# Tuning a nanobody against a spikemoss repeat protein

The target is the pentacotripeptide-repeat region of a PRORP domain-containing protein from Selaginella moellendorffii.

Target sequence: MNLGGVLADEITFTGVLTACNHLGLLAECWEFVLSMSADYHLAPAMEHYCSVVDILGRSGQLKNAEEIIRQEEEEQGSSSGAAAWRALLAASKMQKDGARAIRSARSVIRLDGGKSLPFIVSVGL

Starting nanobody, numbered sequentially: DVQLVESGGGLVQPGGSLRLSCAASESISRHDFLAWYRQGPGEQRELVAVINSKIPPMYADSVKGRFTISRDNAKNMVYLLMSNLRPEDTAVYYCNRSRSQPWGQGTQVTVSS

Computed backbone of the complex, before any changes:
């Protein structure tokens, strides 16, 4: 059974979104998300949104970032959400949003079985 | 293919407001994104705002706090409310699903005293 075409396309978009995030290219990140949907007929998943969440968090759009994570958890499950919640946790601490930081930390612990506990302690939660 | 028609452009004074409309020819899936782009004189088209039916909108830094994108799913309409307009907002405005999709005619916004 050939599933590699769809999976490879998703992996390709994950790679370019990660590169855009590292370079701080918000508009380019969104252009790739738009292209996934309109040009390749792929619904973006949590791993693609991780880059968007990180950029939104750095720009102070914490509510928008949290809503993206929750909507994707509702639709596709939580299997790759720990990275997105860790990004939101770090951004929430930096922006001094304690309530959101606590919610994010609980979600990280829930999803990765406590592997991120040292990180959570280090940001003062 | 979904056809998208922009409207609502015009001449406005600095500090003014204008609402652009994007009419879709058929229902847009909840996973589909719609975006506003703009192209100023001698410039490339740039992404201004993005929305879909469930996640929060995104804005370019140059318009954040002044522009609001919104959606009326019942009418298959997307809007761009532009407030506190500046001369550098002068452009043809387009709505589209992605940069690689076909472009409409756009709607001209001119901010001039």
């Amino acid at each position: 059974m050939n599933l590699g075409g769809v999976l490879a396309d998703e992996i390709t978009f994950t790679g370019v979104l990660t590169a855009c995030n590292h370079l701080g290219l918000l508009a380019e990140c969104w252009e790739f998300v738009l292209s996934m949907s309109a040009d390749y007929h792929l619904a973006p998943a949590m791993e693609h949104y991780c880059s968007v969440v990180d950029i939104l968090g750095r720009s102070g759009q914490l509510k928008n970032a949290e809503e993206i994570i929750r909507q994707e958890e509702e639709e596709q499950g939580s299997s790759s959400g720990a990275a997105a919640w860790r990004a939101l946790l770090a951004a929430s601490k930096m922006q001094k949003d304690g309530a959101r930081a606590i919610r994010s930390a609980r979600s990280v612990i829930r999803l990765d079985g406590g592997k991120s506990l040292p990180f959570i302690v280090s940001v003062g939660l | 293919d979904v056809q998208l028609v922009e409207s609502g452009g015009g001449l406005v004074q600095p500090g003014g407001s204008l609402r652009l409309s994007c009419a879709a020819s058929e229902s847009i899936s909840r996973h589909d994104f719609l975006a506003w782009y703009r192209q100023g004189p001698g410039e490339q088209r740039e992404l201004v705002a993005v929305i879909n039916s469930k996640i929060p909108p995104m804005y370019a830094d140059s318009v954040k706090g002044r522009f609001t994108i919104s959606r009326d799913n019942a009418k298959n309409m997307v809007y761009l409310l532009m407030s506190n307009l500046r001369p550098e907002d002068t452009a043809v405005y387009y709505c589209n699903r992605s940069r690689s999709q076909p472009w409409g005619q756009g709607t001209q916004v001119t901010v001039s005293s």

All structures and binding outcomes here are predicted by computation rather than measured.

## Trial 1

What happens when the binder's CDR2 loop changes asparagine 52 to arginine and serine 53 to arginine?

Result: The pair is predicted to improve binding and enters the working design. Neither original residue makes steady contact. Arg53 still makes none, but Arg52 forms a salt bridge with target Glu72, suggesting that this acidic helix welcomes a long, positive side chain.

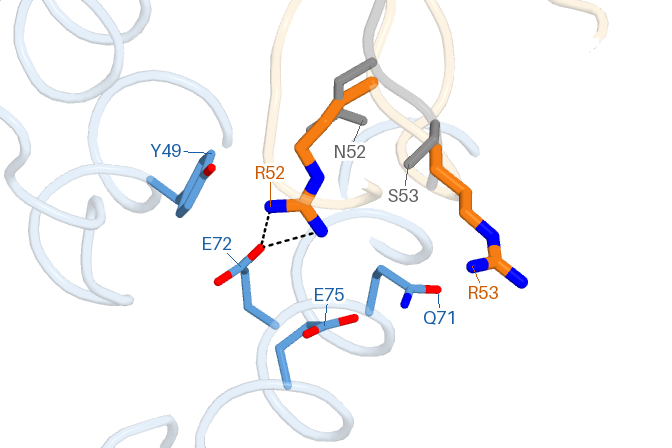
Asparagine 52 and serine 53 to arginine (old gray, new orange), with target Tyr49, Gln71, Glu72 and Glu75 (blue). Dashes in these pictures mark polar contacts in a single prediction; the text goes by what most predictions agree on, which may be fewer bonds.

## Trial 2

How does the working design respond to lysine 54 to asparagine and arginine 97 to valine?

Result: Predicted binding is greatly impaired. Binder Lys54 normally pairs with target Glu74, while Arg97 rests against target Ala38. Removing positive charge near an acidic surface may be costly, but the variant cannot be placed reliably.

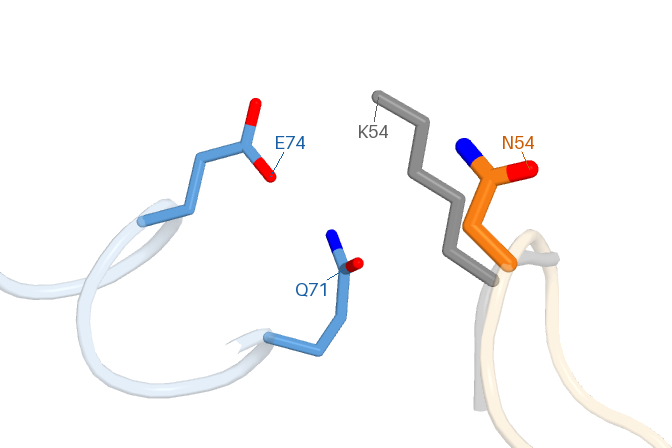
Lysine 54 to asparagine, overlaid on the earlier pose, with target Gln71 and Glu74.

## Trial 3

What about lysine 54 to tryptophan, proline 56 to tyrosine and serine 98 to valine?

Result: These mutations are predicted to impair binding severely. Bulky rings replace the binder's Lys54 and Pro56, which lie along the target's Asn64–Glu74 stretch, and valine lacks the hydroxyl Ser98 offers target Asp39. With no dependable pose, the cause stays uncertain.

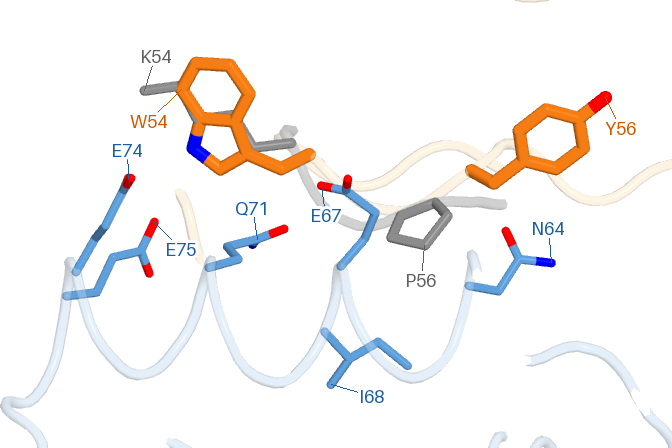
Lysine 54 to tryptophan and proline 56 to tyrosine, with target Asn64, Glu67, Ile68 and Glu74.

## Trial 4

What follows from serine 98 to alanine and serine 100 to alanine in CDR3?

Result: Predicted binding falls sharply, and no reliable pose emerges. Binder Ser100 only grazes target Asp39, whereas Ser98 hydrogen-bonds to it, making the Ser98 hydroxyl the likelier loss to matter.

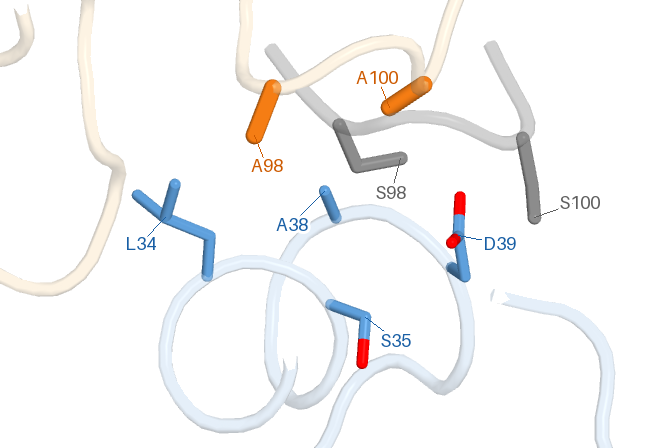
Serines 98 and 100 to alanine, with target Leu34, Ala38 and Asp39.

## Trial 5

How do arginine 30 to tyrosine, valine 50 to tryptophan and methionine 58 to isoleucine fare?

Result: Together they are predicted to impair binding greatly. Tyr30 gains contact with target Glu75, and positions 50 and 58 still touch target Trp30. However, binder Phe33 loses target Trp30, Ser37 and Tyr49, perhaps crowded out by the larger Trp50.

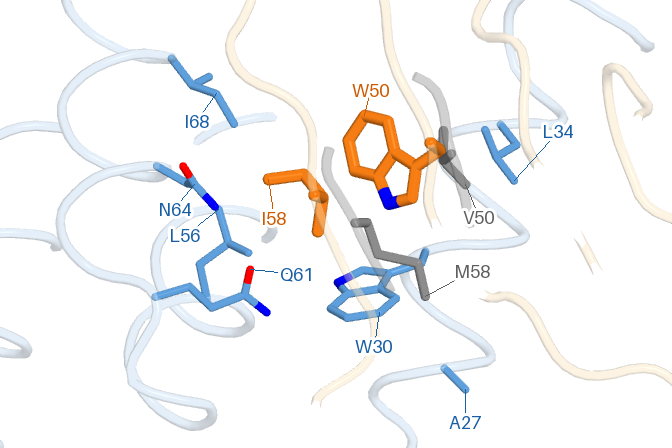
Valine 50 to tryptophan and methionine 58 to isoleucine, with target Trp30, Leu34 and Asn64.

## Trial 6

What comes of aspartate 32 to isoleucine, proline 57 to threonine and tyrosine 59 to phenylalanine?

Result: Binding is predicted to improve, and all three join the working design. Thr57 settles against target Trp30 and Ile68, and the Phe59 backbone hydrogen-bonds to target Gln61. Ile32 only brushes the target, but removes a negative charge from a binder facing an acidic partner.

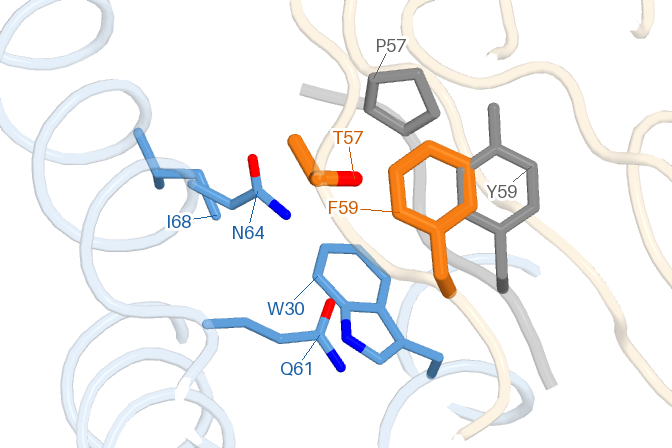
Proline 57 to threonine and tyrosine 59 to phenylalanine, with target Trp30, Gln61 and Ile68.

## Trial 7

What if two mutations are reversed, threonine 57 to proline and phenylalanine 59 to tyrosine?

Result: Predicted binding is essentially unchanged, and the working design keeps Thr57 and Phe59. Their contacts vanish at little cost, which points to the remaining mutation, aspartate 32 to isoleucine, as the main source of the previous gain.

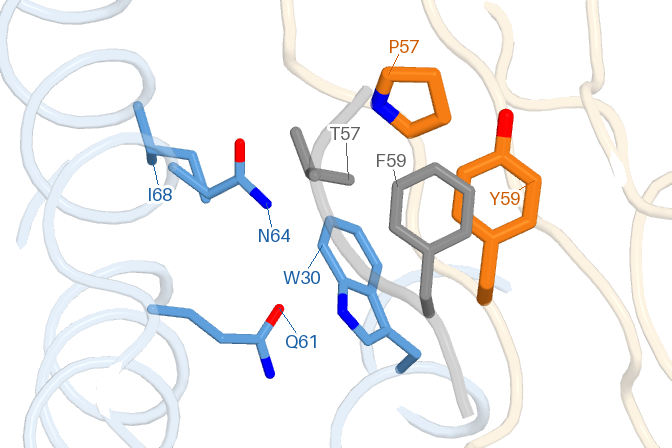
Threonine 57 to proline and phenylalanine 59 to tyrosine, with target Trp30, Gln61 and Ile68.

## Trial 8

What does serine 98 to arginine do alone?

Result: It is predicted to impair binding. Arg98 trades serine's hydrogen bond to target Asp39 for a salt bridge, but binder Arg52 loses its hydrogen bonds to target Tyr49 and Gln71. Accommodating the longer side chain may disturb the fit elsewhere.

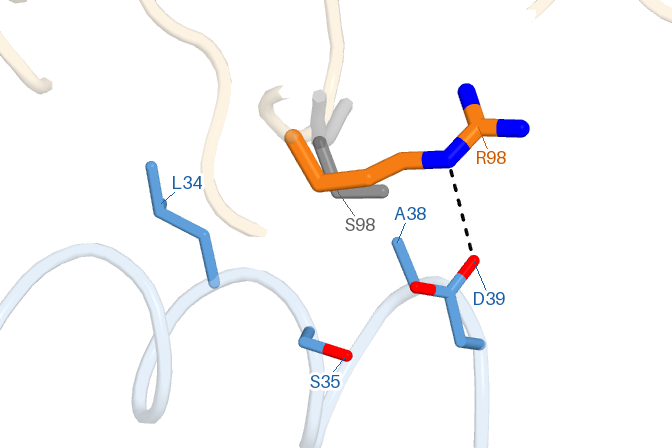
Serine 98 to arginine, with target Leu34, Ala38 and Asp39.

## Trial 9

How do isoleucine 55 to tyrosine, serine 98 to threonine and serine 100 to tyrosine combine?

Result: Predicted binding is impaired. Tyr55 adds contact with target Gln71, Thr98 preserves the hydrogen bond to target Asp39, and Tyr100 hardly engages. Binder Phe33 slips off target Ser37 and Pro44, a possible cause that cannot be assigned to one mutation.

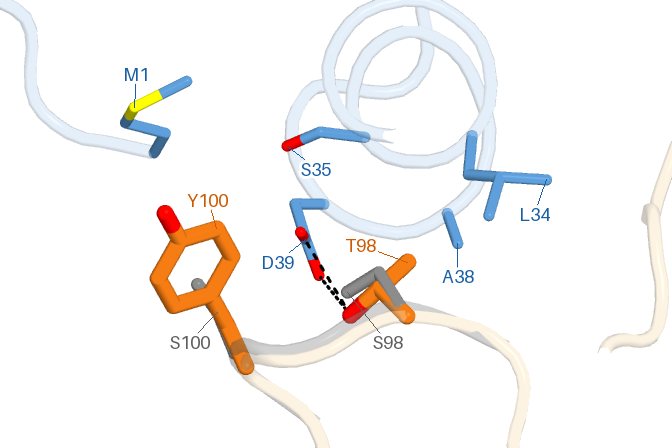
Serine 98 to threonine and serine 100 to tyrosine, with target Leu34, Ser35 and Asp39.

## Trial 10

What is the effect of arginine 53 to serine, phenylalanine 59 to tyrosine and glutamine 101 to alanine?

Result: The trio is predicted to impair binding. Ser53 gives up the salt bridge Arg53 now makes with target Glu75, and Ala101 loses glutamine's hydrogen bonds to target Ala38 and Asp39. These seem likelier causes than Tyr59, which is tolerated in trial 7.

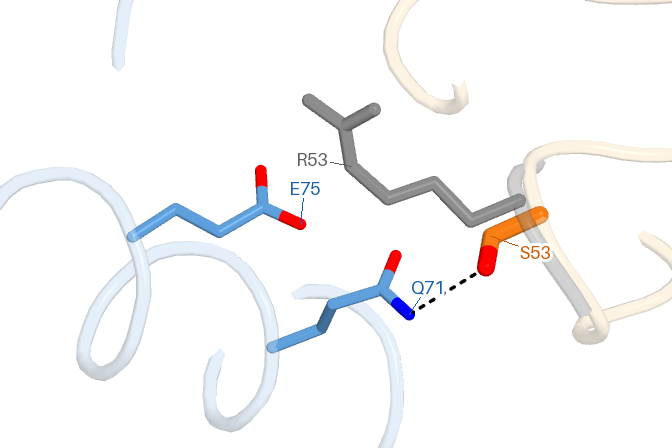
Arginine 53 to serine, with target Gln71 and Glu75.

## Trial 11

Where do arginine 52 to glycine and serine 98 to aspartate lead?

Result: Predicted binding suffers badly, and the binder shifts position. Gly52 loses the salt bridges to target Glu72 and Glu75, while Asp98 ends up near that same Glu72. Lost attraction and like-charge repulsion probably both contribute.

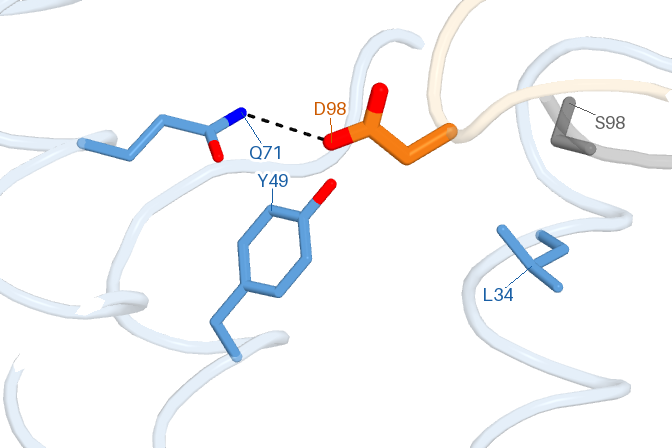
Serine 98 to aspartate, the old binder overlaid on the new pose, with target Leu34, Tyr49 and Gln71.

## Trial 12

What about arginine 52 to tyrosine with arginine 99 to tyrosine?

Result: This pair is predicted to impair binding. Tyr52 hydrogen-bonds to target Glu72, and the Tyr99 backbone to target Glu31. Both arginines form salt bridges there, so neutral contacts appear to be poor substitutes.

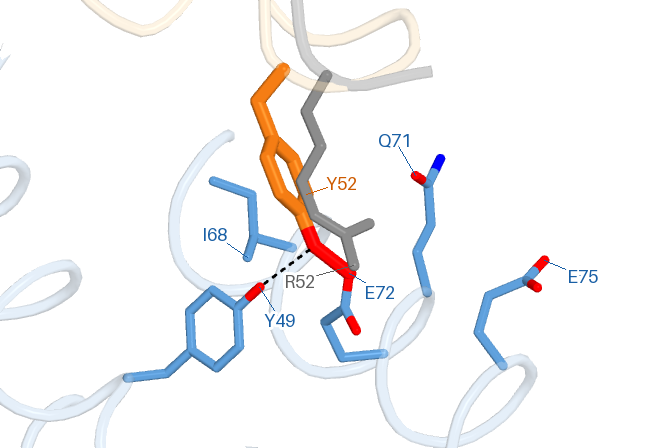
Arginine 52 to tyrosine, with target Ile68, Glu72 and Glu75.

## Trial 13

How does the binder take valine 50 to isoleucine and arginine 99 to glycine?

Result: Binding is predicted to weaken. Ile50 touches target Trp30 and Leu34 as valine does, but binder Phe33 loses target Trp30 and Ser37. Gly99 replaces the salt bridge to target Glu31 with a backbone hydrogen bond. Crowding, lost charge or both could be responsible.

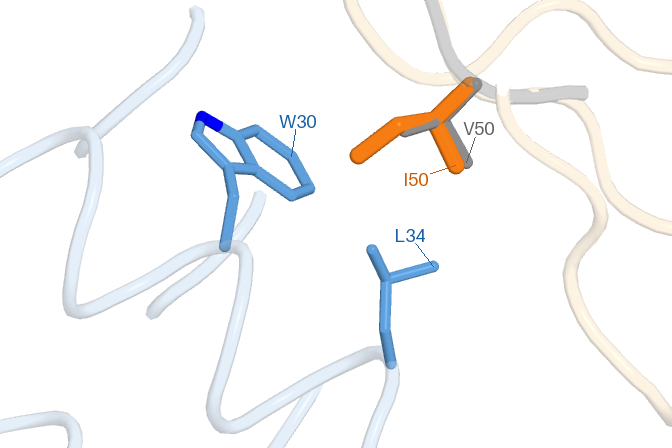
Valine 50 to isoleucine, with target Trp30 and Leu34.

## Trial 14

What does isoleucine 55 to tyrosine do alone?

Result: It is predicted to improve binding and joins the working design. Isoleucine touches only target Glu67, whereas the broader ring also reaches Gln71, one helical turn along. Binder Arg53 gains a salt bridge to target Glu74, which may help, although Arg52 loses hydrogen bonds. Trial 9's setback therefore probably involves its CDR3 mutations.

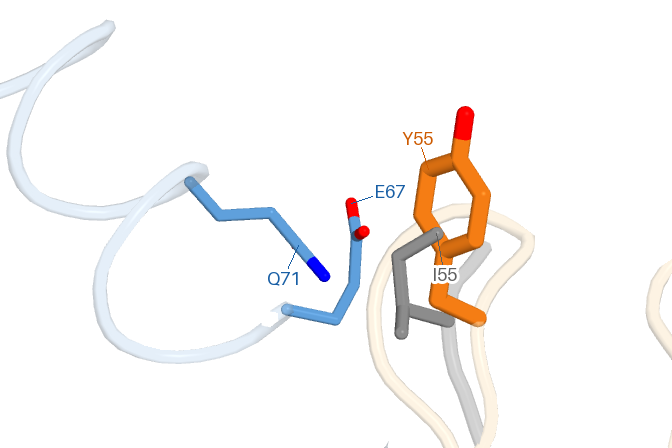
Isoleucine 55 to tyrosine, with target Glu67 and Gln71.

## Trial 15

What happens with arginine 53 to lysine, phenylalanine 59 to leucine and arginine 97 to valine?

Result: The combination is predicted to impair binding. Arg53 bridges target Glu74 and Glu75, but lysine pairs only with Glu75. Leu59 loses the backbone hydrogen bond to target Gln61, and Val97 touches target Ala38 but removes a positive charge. Any of these could contribute.

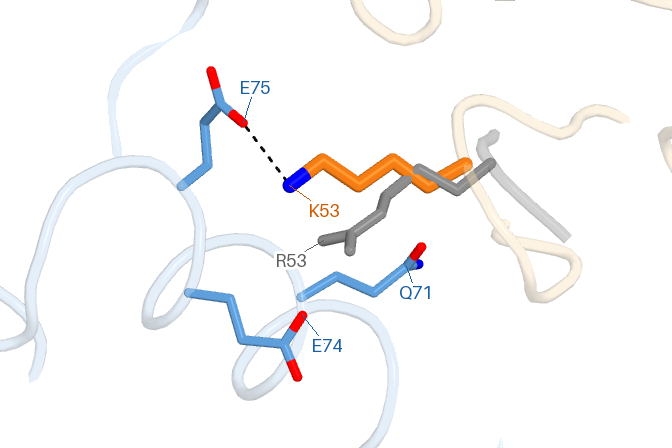
Arginine 53 to lysine, with target Gln71, Glu74 and Glu75.

## Trial 16

What comes of phenylalanine 33 to proline and serine 100 to threonine?

Result: Predicted binding is severely impaired. The Phe33 ring in CDR1 spans target Trp30, Val33, Leu34, Ser37, Pro44 and Tyr49, while proline reaches only Leu34. Uncovering this largely hydrophobic patch probably outweighs Thr100's new hydrogen bond to target Asp39.

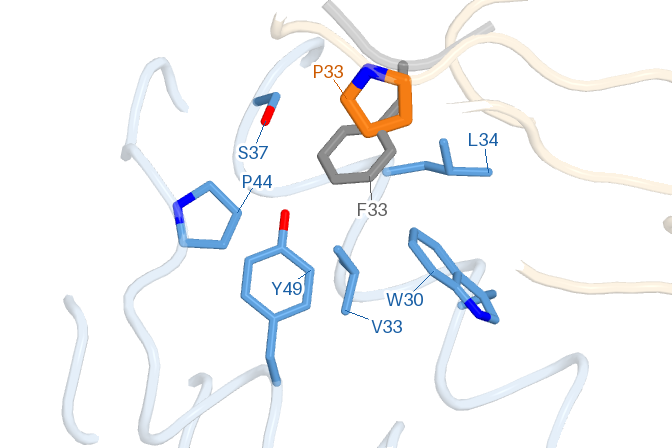
Phenylalanine 33 to proline, with target Trp30, Val33, Leu34 and Tyr49.

## What the predictions favor

The best design comes from trial 14 and is predicted to bind far better than the start. It carries Ile32, Arg52, Arg53, Tyr55, Thr57 and Phe59.

Final sequence: DVQLVESGGGLVQPGGSLRLSCAASESISRHIFLAWYRQGPGEQRELVAVIRRKYPTMFADSVKGRFTISRDNAKNMVYLLMSNLRPEDTAVYYCNRSRSQPWGQGTQVTVSS

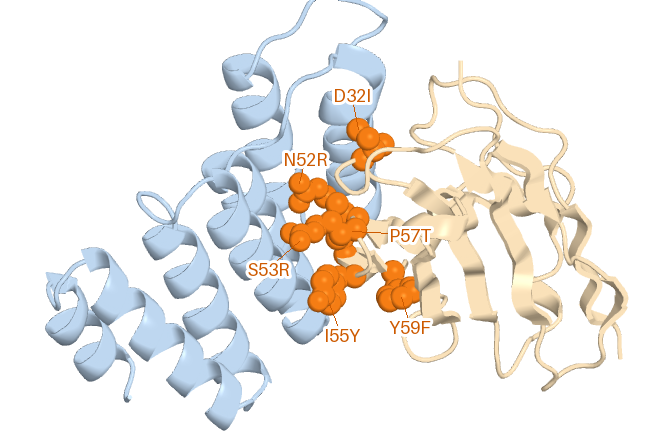
The final complex, with the target pale blue, the binder pale orange and mutated side chains as orange spheres.

The predictions favor a hydrophobic center flanked by positive charge. Binder Phe33 and a compact Val50 cover target Trp30 and Leu34. Binder arginines 52 and 53 meet target Glu72, Glu74 and Glu75, while Arg99 pairs with target Glu31. An aromatic Tyr55 lies along target Glu67 and Gln71, and a small, polar Ser98 joins Gln101 in hydrogen-bonding to target Asp39. Binder positions 57 and 59 seem more forgiving.

Although many mutations are tested only in combination, the predictions argue against removing the binder's Phe33 ring, enlarging positions 50 or 98, stripping its positive charges, or placing aspartate at 32 or 98.